# Nanobody variants against holo-[acyl-carrier-protein] synthase

The target is holo-[acyl-carrier-protein] synthase from Lactobacillales.

Target sequence: MIYGTGIDITDLARVQQVVSDYPAFLTRVLTPGELSDYQRLSGQRAVEFLAGRWSVKESYGKALGTGIGKAFGFQDLEVRDNAVGRPEVRRQPFRGIAHVSISHTATVVMTQVILERGQ

Starting nanobody, numbered sequentially along the chain: EVQLVESGGRLVRTGGSLRLSCAASGDIDSIYFMGWFRQAPGKEREVVAEIGRGGDMTWHADFVKGRFTISRDNAKNTVYLQMNSLKPEDTAVYYCAALVSSPLSGPYMHWGQGTQVTVSS

Predicted structure:
């Protein structure tokens, strides 16, 4: 049974501007595991990764119906790539299955989250 | 759109105290967190303190720990910076800032115009 769905579109240039103005943003948005993954990247790929992880947390909050705030914060969701390079939820507050998809262009990232509860 | 208005900056003596206020208006439901930044003449802007949307997640820079405290009045949509044990090196323009969710256009970070704090010896 689908509990909820959420999508988000995030502009890469605007994410880059936030990091430039506010370097601590990285540790506020990314979990320690996600930060480790980010630090292995450089240039455009690092921006795409950060925007993707921010965007997926937006999508997750929409799928929960809470948005990002007191009930669901940036640190409550951890998404890391699995062995075949697909994003996978490693830790989450939802008691069920979270499906995550991330796509991007040179300028925009789009994410989708579908939350599914058992029958 | 989010608007931020700072107030409370003034001249105080070393060892004195001061309370800064930042009133938020407009699309306040889009704000993830708010913070105080400062910029002294000839220096880079630096983060001083941050507070989460619900008021229960706070962070303070090491150079102000134990002296400055950020807090929030949700009913007034106002964030405060209580500044105690002020030193001359705390002299700066203090800026309120907000990180917002999913703006249709414009930047994710919004800034106030700043309020001057001057600490005399």

All structures here are predicted, and every binding outcome is computed from them rather than measured.

1. The mutation P107->Y replaces a proline in the binder's CDR3 that only grazes target R14. For this variant, predicted association is disfavored relative to the starting design, which remains the current lead. The variant has no reliable pose, so a clash or an altered loop shape is only a guess.

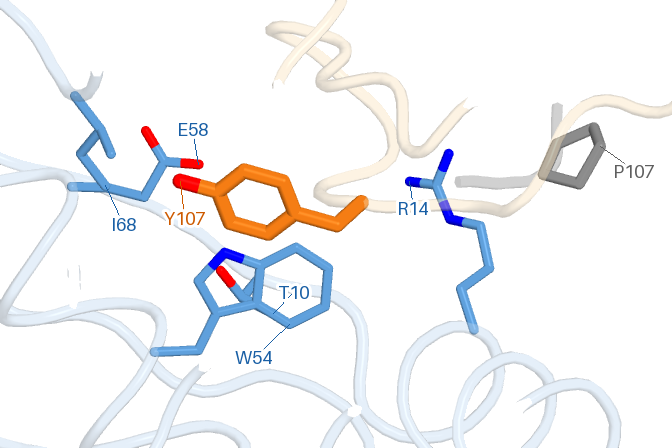
P107->Y laid onto the earlier design's pose, with the old side chain gray, the new one orange and target T10, R14, W54, E58 and I68 blue. In every panel, a dashed line is a polar contact in that particular model; some don't hold up in repeat predictions, and the text doesn't count them.

2. S105->T adds a methyl group to a CDR3 serine that brushes target R14. The variant is predicted to keep its affinity and is not carried forward. Threonine makes the same marginal contact, so the methyl apparently adds little.

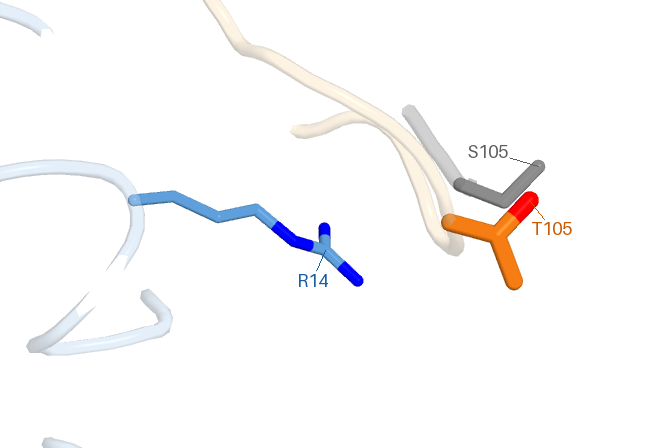
S105->T beside target R14.

3. In CDR1, F33->V removes a ring that rests against target Y22. Compared with the current lead, this binder shows a predicted loss of affinity. No dependable pose emerges, though valine may be too short to replace the aromatic contact.

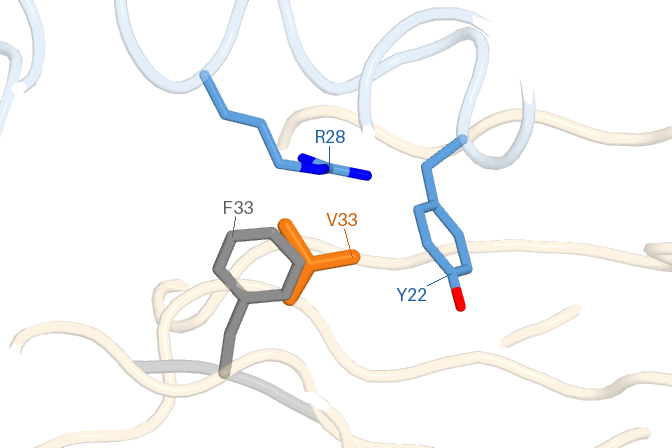
F33->V with target Y22 and R28.

4. Y108->L changes a CDR3 tyrosine lying against target T10, R14, V18 and W54. The model estimates that this boosts binding, and the variant becomes the current lead. Leucine keeps all but the T10 contact, while the backbone of binder S102 gains a hydrogen bond to target E58. A smaller aliphatic side chain may let the loop settle better.

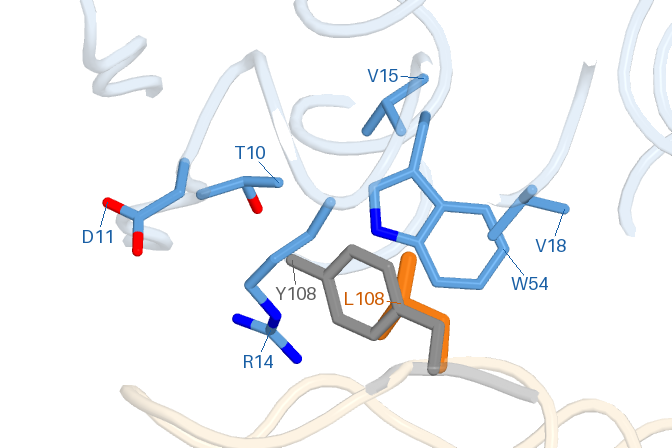
Y108->L among target T10, R14, V18 and W54.

5. R53->K and L108->I come together. In the current lead, CDR2's R53 skims target I68 and G69, while L108 sits against target R14, V18 and W54. Predicted association is favored, and both mutations are carried forward. K53 stays in light contact, and I108 only grazes R14 and V18. Binder S101 now hydrogen-bonds to target E58, and binder S105 leans on target R14 and pairs backbones with target D11. Backbone bonds from binder S102, P103 and G106 disappear. This CDR3 rearrangement may explain the gain, but neither mutation can take sole credit.

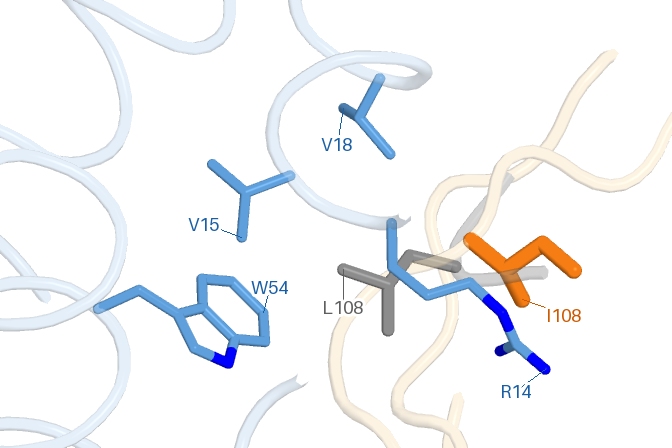
L108->I with target R14, V15, V18 and W54.

6. Y32->D is paired with S105->N. CDR1's Y32 nestles among target W54, E58, I68 and F74 and hydrogen-bonds to E58, while S105 contacts target D11 and R14. The variant loses predicted affinity. D32 retains only the F74 packing and puts a negative charge near E58; N105 keeps the D11 bond but leaves R14. Repulsion and lost packing are both plausible causes.

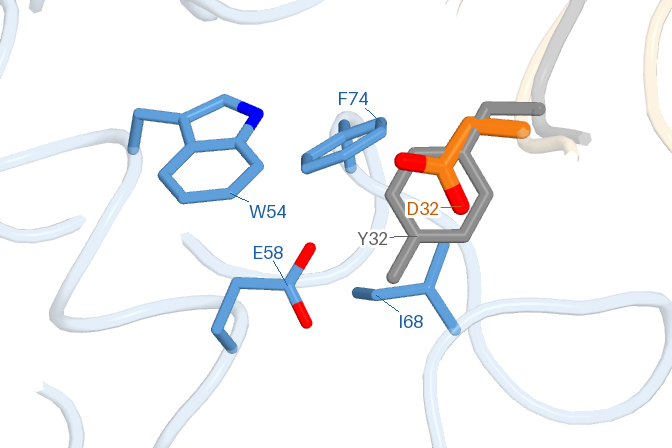
Y32->D among target W54, E58, I68 and F74.

7. V100->T alters a CDR3 residue with no persistent target contact. Against the current lead, modelled affinity is essentially unchanged, and valine stays. Threonine also makes no lasting contact, which probably explains the tolerance.

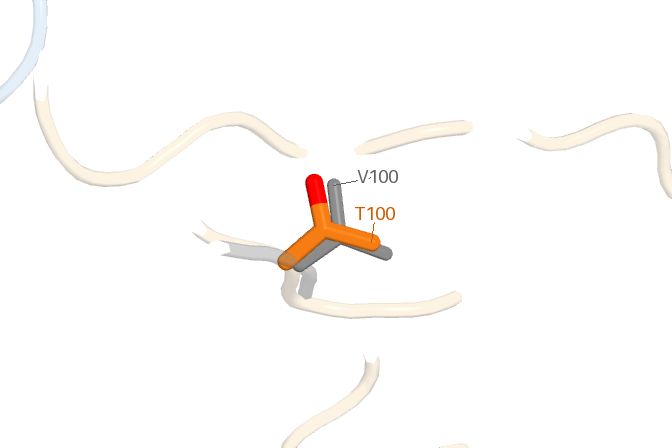
V100->T, with no target residue near enough to draw.

8. E50->G removes a CDR2 side chain that forms a salt bridge with target R28 and both touches and hydrogen-bonds to target Y22. The model estimates diminished binding. Glycine merely brushes target F25, and binder P107 loses its packing against that residue. Giving up both polar interactions is the likely cost.

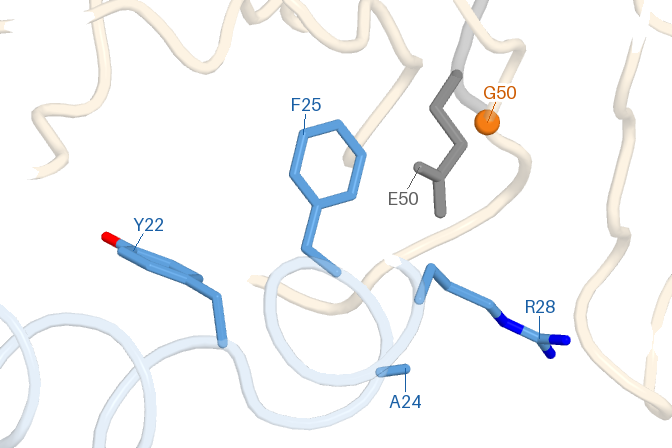
E50->G with target Y22, A24, F25 and R28.

9. I108->V shortens a CDR3 side chain in light contact with target R14 and V18. Predicted association is on par with the current lead, which keeps isoleucine. Valine touches the same residues just as lightly, suggesting that the extra carbon contributes little.

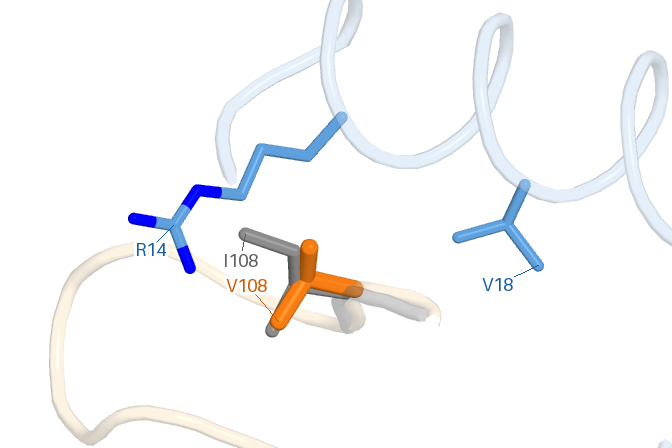
I108->V beside target R14 and V18.

10. W59->Y exchanges a CDR2 aromatic that just reaches target R28. The variant is expected to keep its affinity, and tryptophan stays. Tyrosine lies more fully against R28, but either ring seems adequate here.

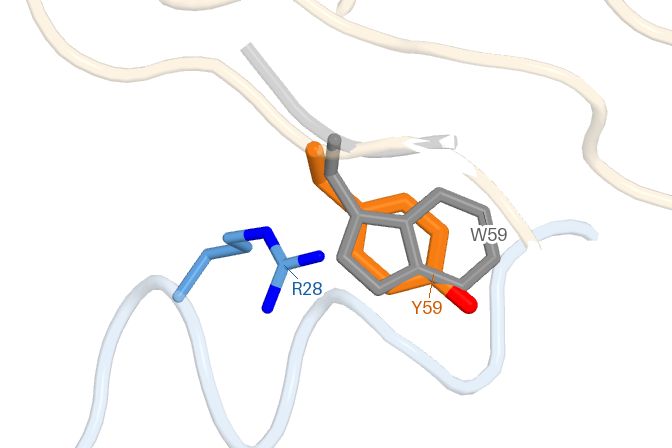
W59->Y beside target R28.

11. P107->Y returns in a different setting, since this CDR3 proline now sits among target V15, V18, F25 and W54. Compared with the current lead, the binder shows a large predicted loss of affinity. It cannot be placed reliably on the target. Proline probably fits this hydrophobic patch while stiffening the loop, and bulky tyrosine may do neither.

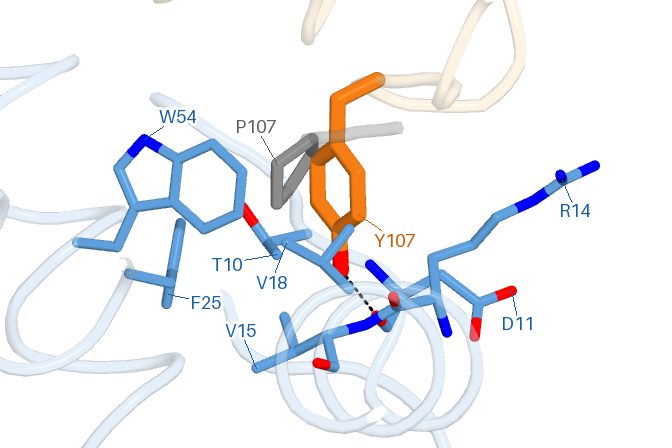
P107->Y among target V15, V18, F25 and W54.

12. Y32->I and S101->R replace two binder residues that hydrogen-bond to target E58; Y32 also contacts target W54, I68 and F74. The model estimates weaker binding. I32 keeps only W54 and F74, R101 forms a salt bridge with E58, and binder F33 trades target F74 for Y22. The new charge pair apparently cannot make up for the other changes.

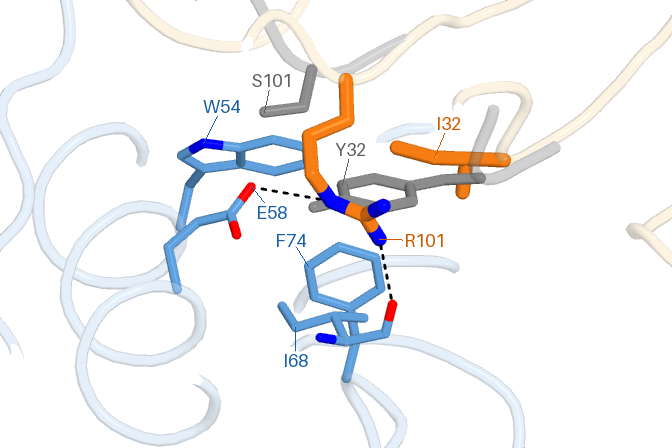
Y32->I and S101->R with target W54, E58, I68 and F74.

13. M57->Q changes a CDR2 residue that has no stable contact with the target. Predicted association is favored, making this variant the current lead. Glutamine makes no stable contact either, but binder K53 now hydrogen-bonds to the backbone of target I68 and rests on G69. The benefit may be indirect, through the positioning of CDR2.

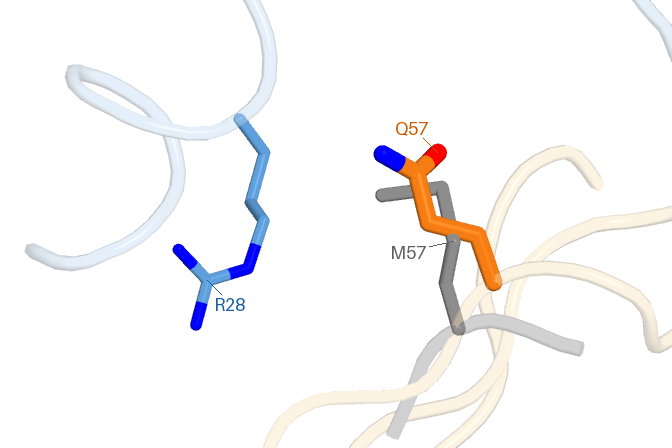
M57->Q with target R28.

14. L99->H and L104->V both fall in CDR3. L99 presses against target V18, F25 and W54, whereas L104 skims target I9 and D11. The variant's predicted affinity falls sharply. H99 contacts target Y22 and F25, and V104 remains peripheral. Binder K53 loses its bond to target I68, and binder M109 leaves target V18. A polar ring on a hydrophobic surface is a plausible cause, though the two mutations are not separated.

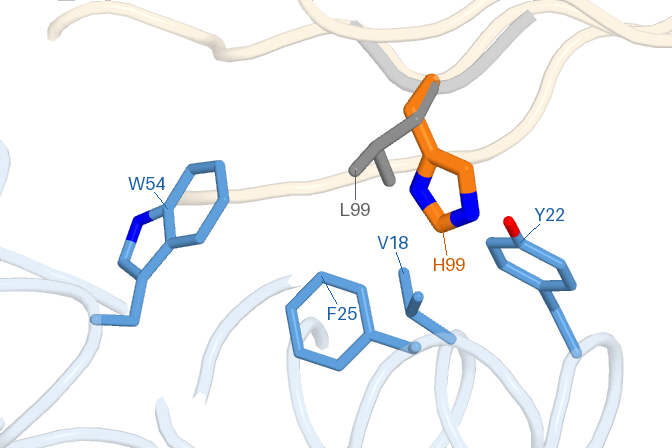
L99->H among target V18, Y22, F25 and W54.

15. Y32->K accompanies M109->W. Y32 occupies its site among target W54, E58, I68 and F74, and CDR3's M109 covers target V18 and Y22. Relative to the current lead, computed affinity drops steeply. K32 forms a salt bridge with E58 but packs only against W54, and W109 keeps only Y22. Binder K53 releases target I68 and G69, binder W59 moves from target R28 to A24, and binder V47 meets target Y22. The interface seems to shift broadly, and either mutation could be responsible.

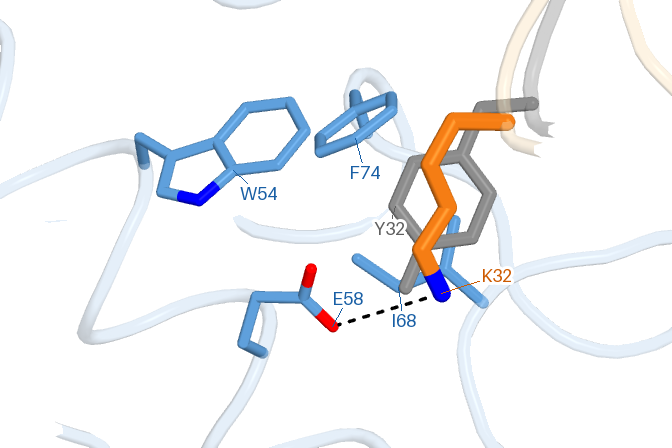
Y32->K among target W54, E58, I68 and F74.

16. D56->A is combined with P107->A. CDR2's D56 grazes target K70, while P107 fills the patch formed by target V15, V18, F25 and W54. The model estimates greatly diminished binding and offers no trustworthy pose. Loss of the proline is the likelier cause, given the tyrosine variants there, but D56->A may contribute.

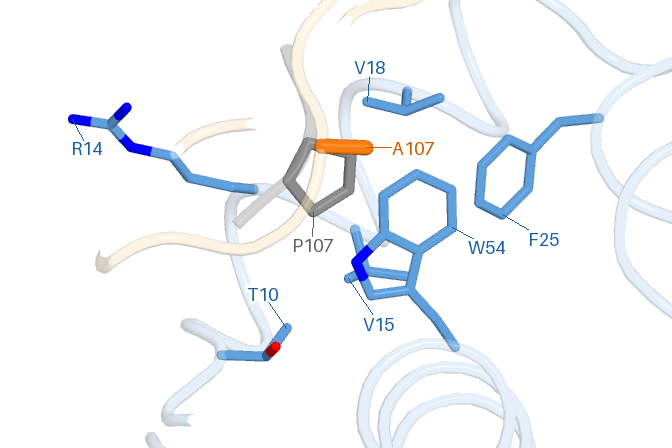
P107->A among target V15, V18, F25 and W54.

17. L99->V trims the CDR3 leucine that contacts target V18, F25 and W54. Predicted association is level with the current lead, so leucine stays. Valine touches target Y22 and F25, just as histidine did. This suggests that hydrophobic character matters more here than the exact partners.

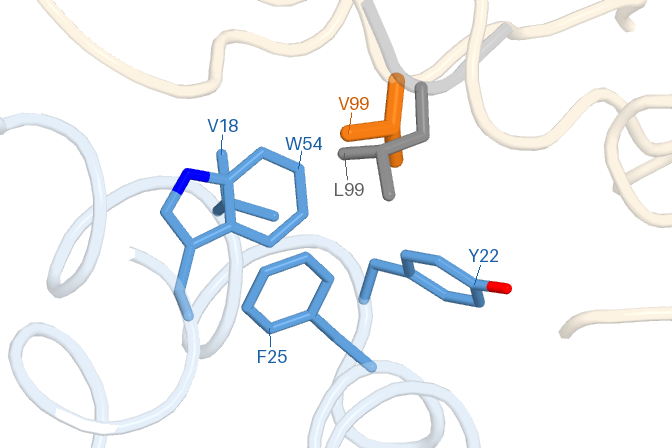
L99->V among target V18, Y22, F25 and W54.

18. D56->G joins I108->L. D56 lightly touches target K70, and I108 now leans on target R14. The variant is predicted to lose affinity. G56 has no lasting contact, while L108 reaches target R14, V18 and W54. The backbones of binder S102 and L104 gain hydrogen bonds to R14, but binder K53, L99 and S105 lose their respective links to target I68, V18 and D11. Extra packing at 108 may come at the expense of a better loop arrangement, although glycine could also loosen CDR2.

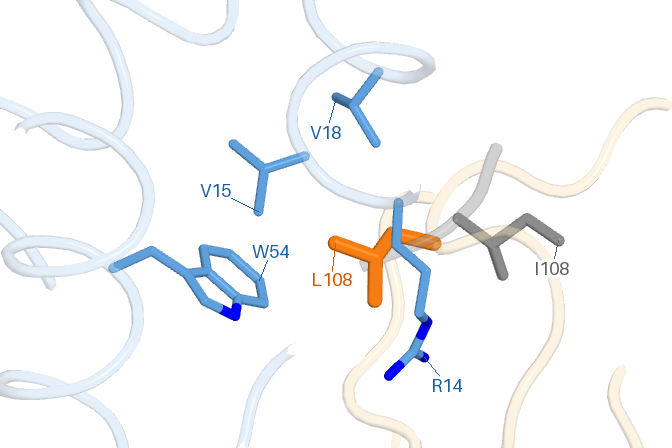
I108->L with target R14, V15, V18 and W54.

19. K53->G removes the CDR2 lysine that hydrogen-bonds to the backbone of target I68 and lies against G69. Compared with the current lead, the binder shows a predicted loss of affinity. Glycine makes no consistent contact, so reaching this target loop probably takes a long hydrogen-bond donor.

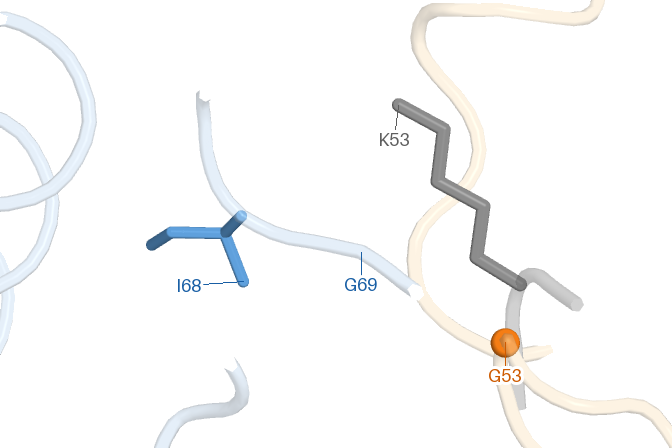
K53->G beside target I68 and G69.

The best design overall is variant 13, which differs from the start by R53->K, M57->Q and Y108->I. Its predicted binding is far better than the starting nanobody's, and its interface is modelled with confidence.

Final sequence: EVQLVESGGRLVRTGGSLRLSCAASGDIDSIYFMGWFRQAPGKEREVVAEIGKGGDQTWHADFVKGRFTISRDNAKNTVYLQMNSLKPEDTAVYYCAALVSSPLSGPIMHWGQGTQVTVSS

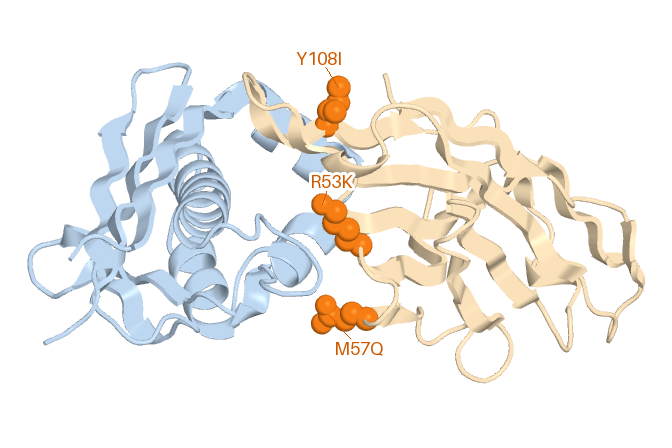
The final complex, with the target pale blue, the binder pale orange and side chains that differ from the start as orange spheres.

The predictions favor a binder that covers the target's helical patch of V15, V18, F25 and W54 with compact hydrophobic residues. In CDR3, that means proline at 107, leucine or valine at 99, and isoleucine or valine at 108, with M109 alongside. Binder S101 hydrogen-bonds to target E58, and the backbone of binder S105 pairs with target D11.

Around this core, the predictions favor binder Y32, which combines broad packing with a hydrogen bond to target E58. They also favor glutamate at 50, facing target Y22 and R28, with aromatic rings at binder positions 33, 37 and 59 nearby. Lysine at 53 reaches the target's I68 backbone, perhaps helped by glutamine at 57.

They disfavor replacing binder P107, shrinking F33, or cutting E50 or K53 back to glycine. Charged or aliphatic residues at 32, histidine at 99 and tryptophan at 109 also look unfavorable, though that evidence comes only from paired mutations. Both variants that gain a salt bridge to target E58 lose packing and predicted affinity, so a new contact should be weighed against what it displaces.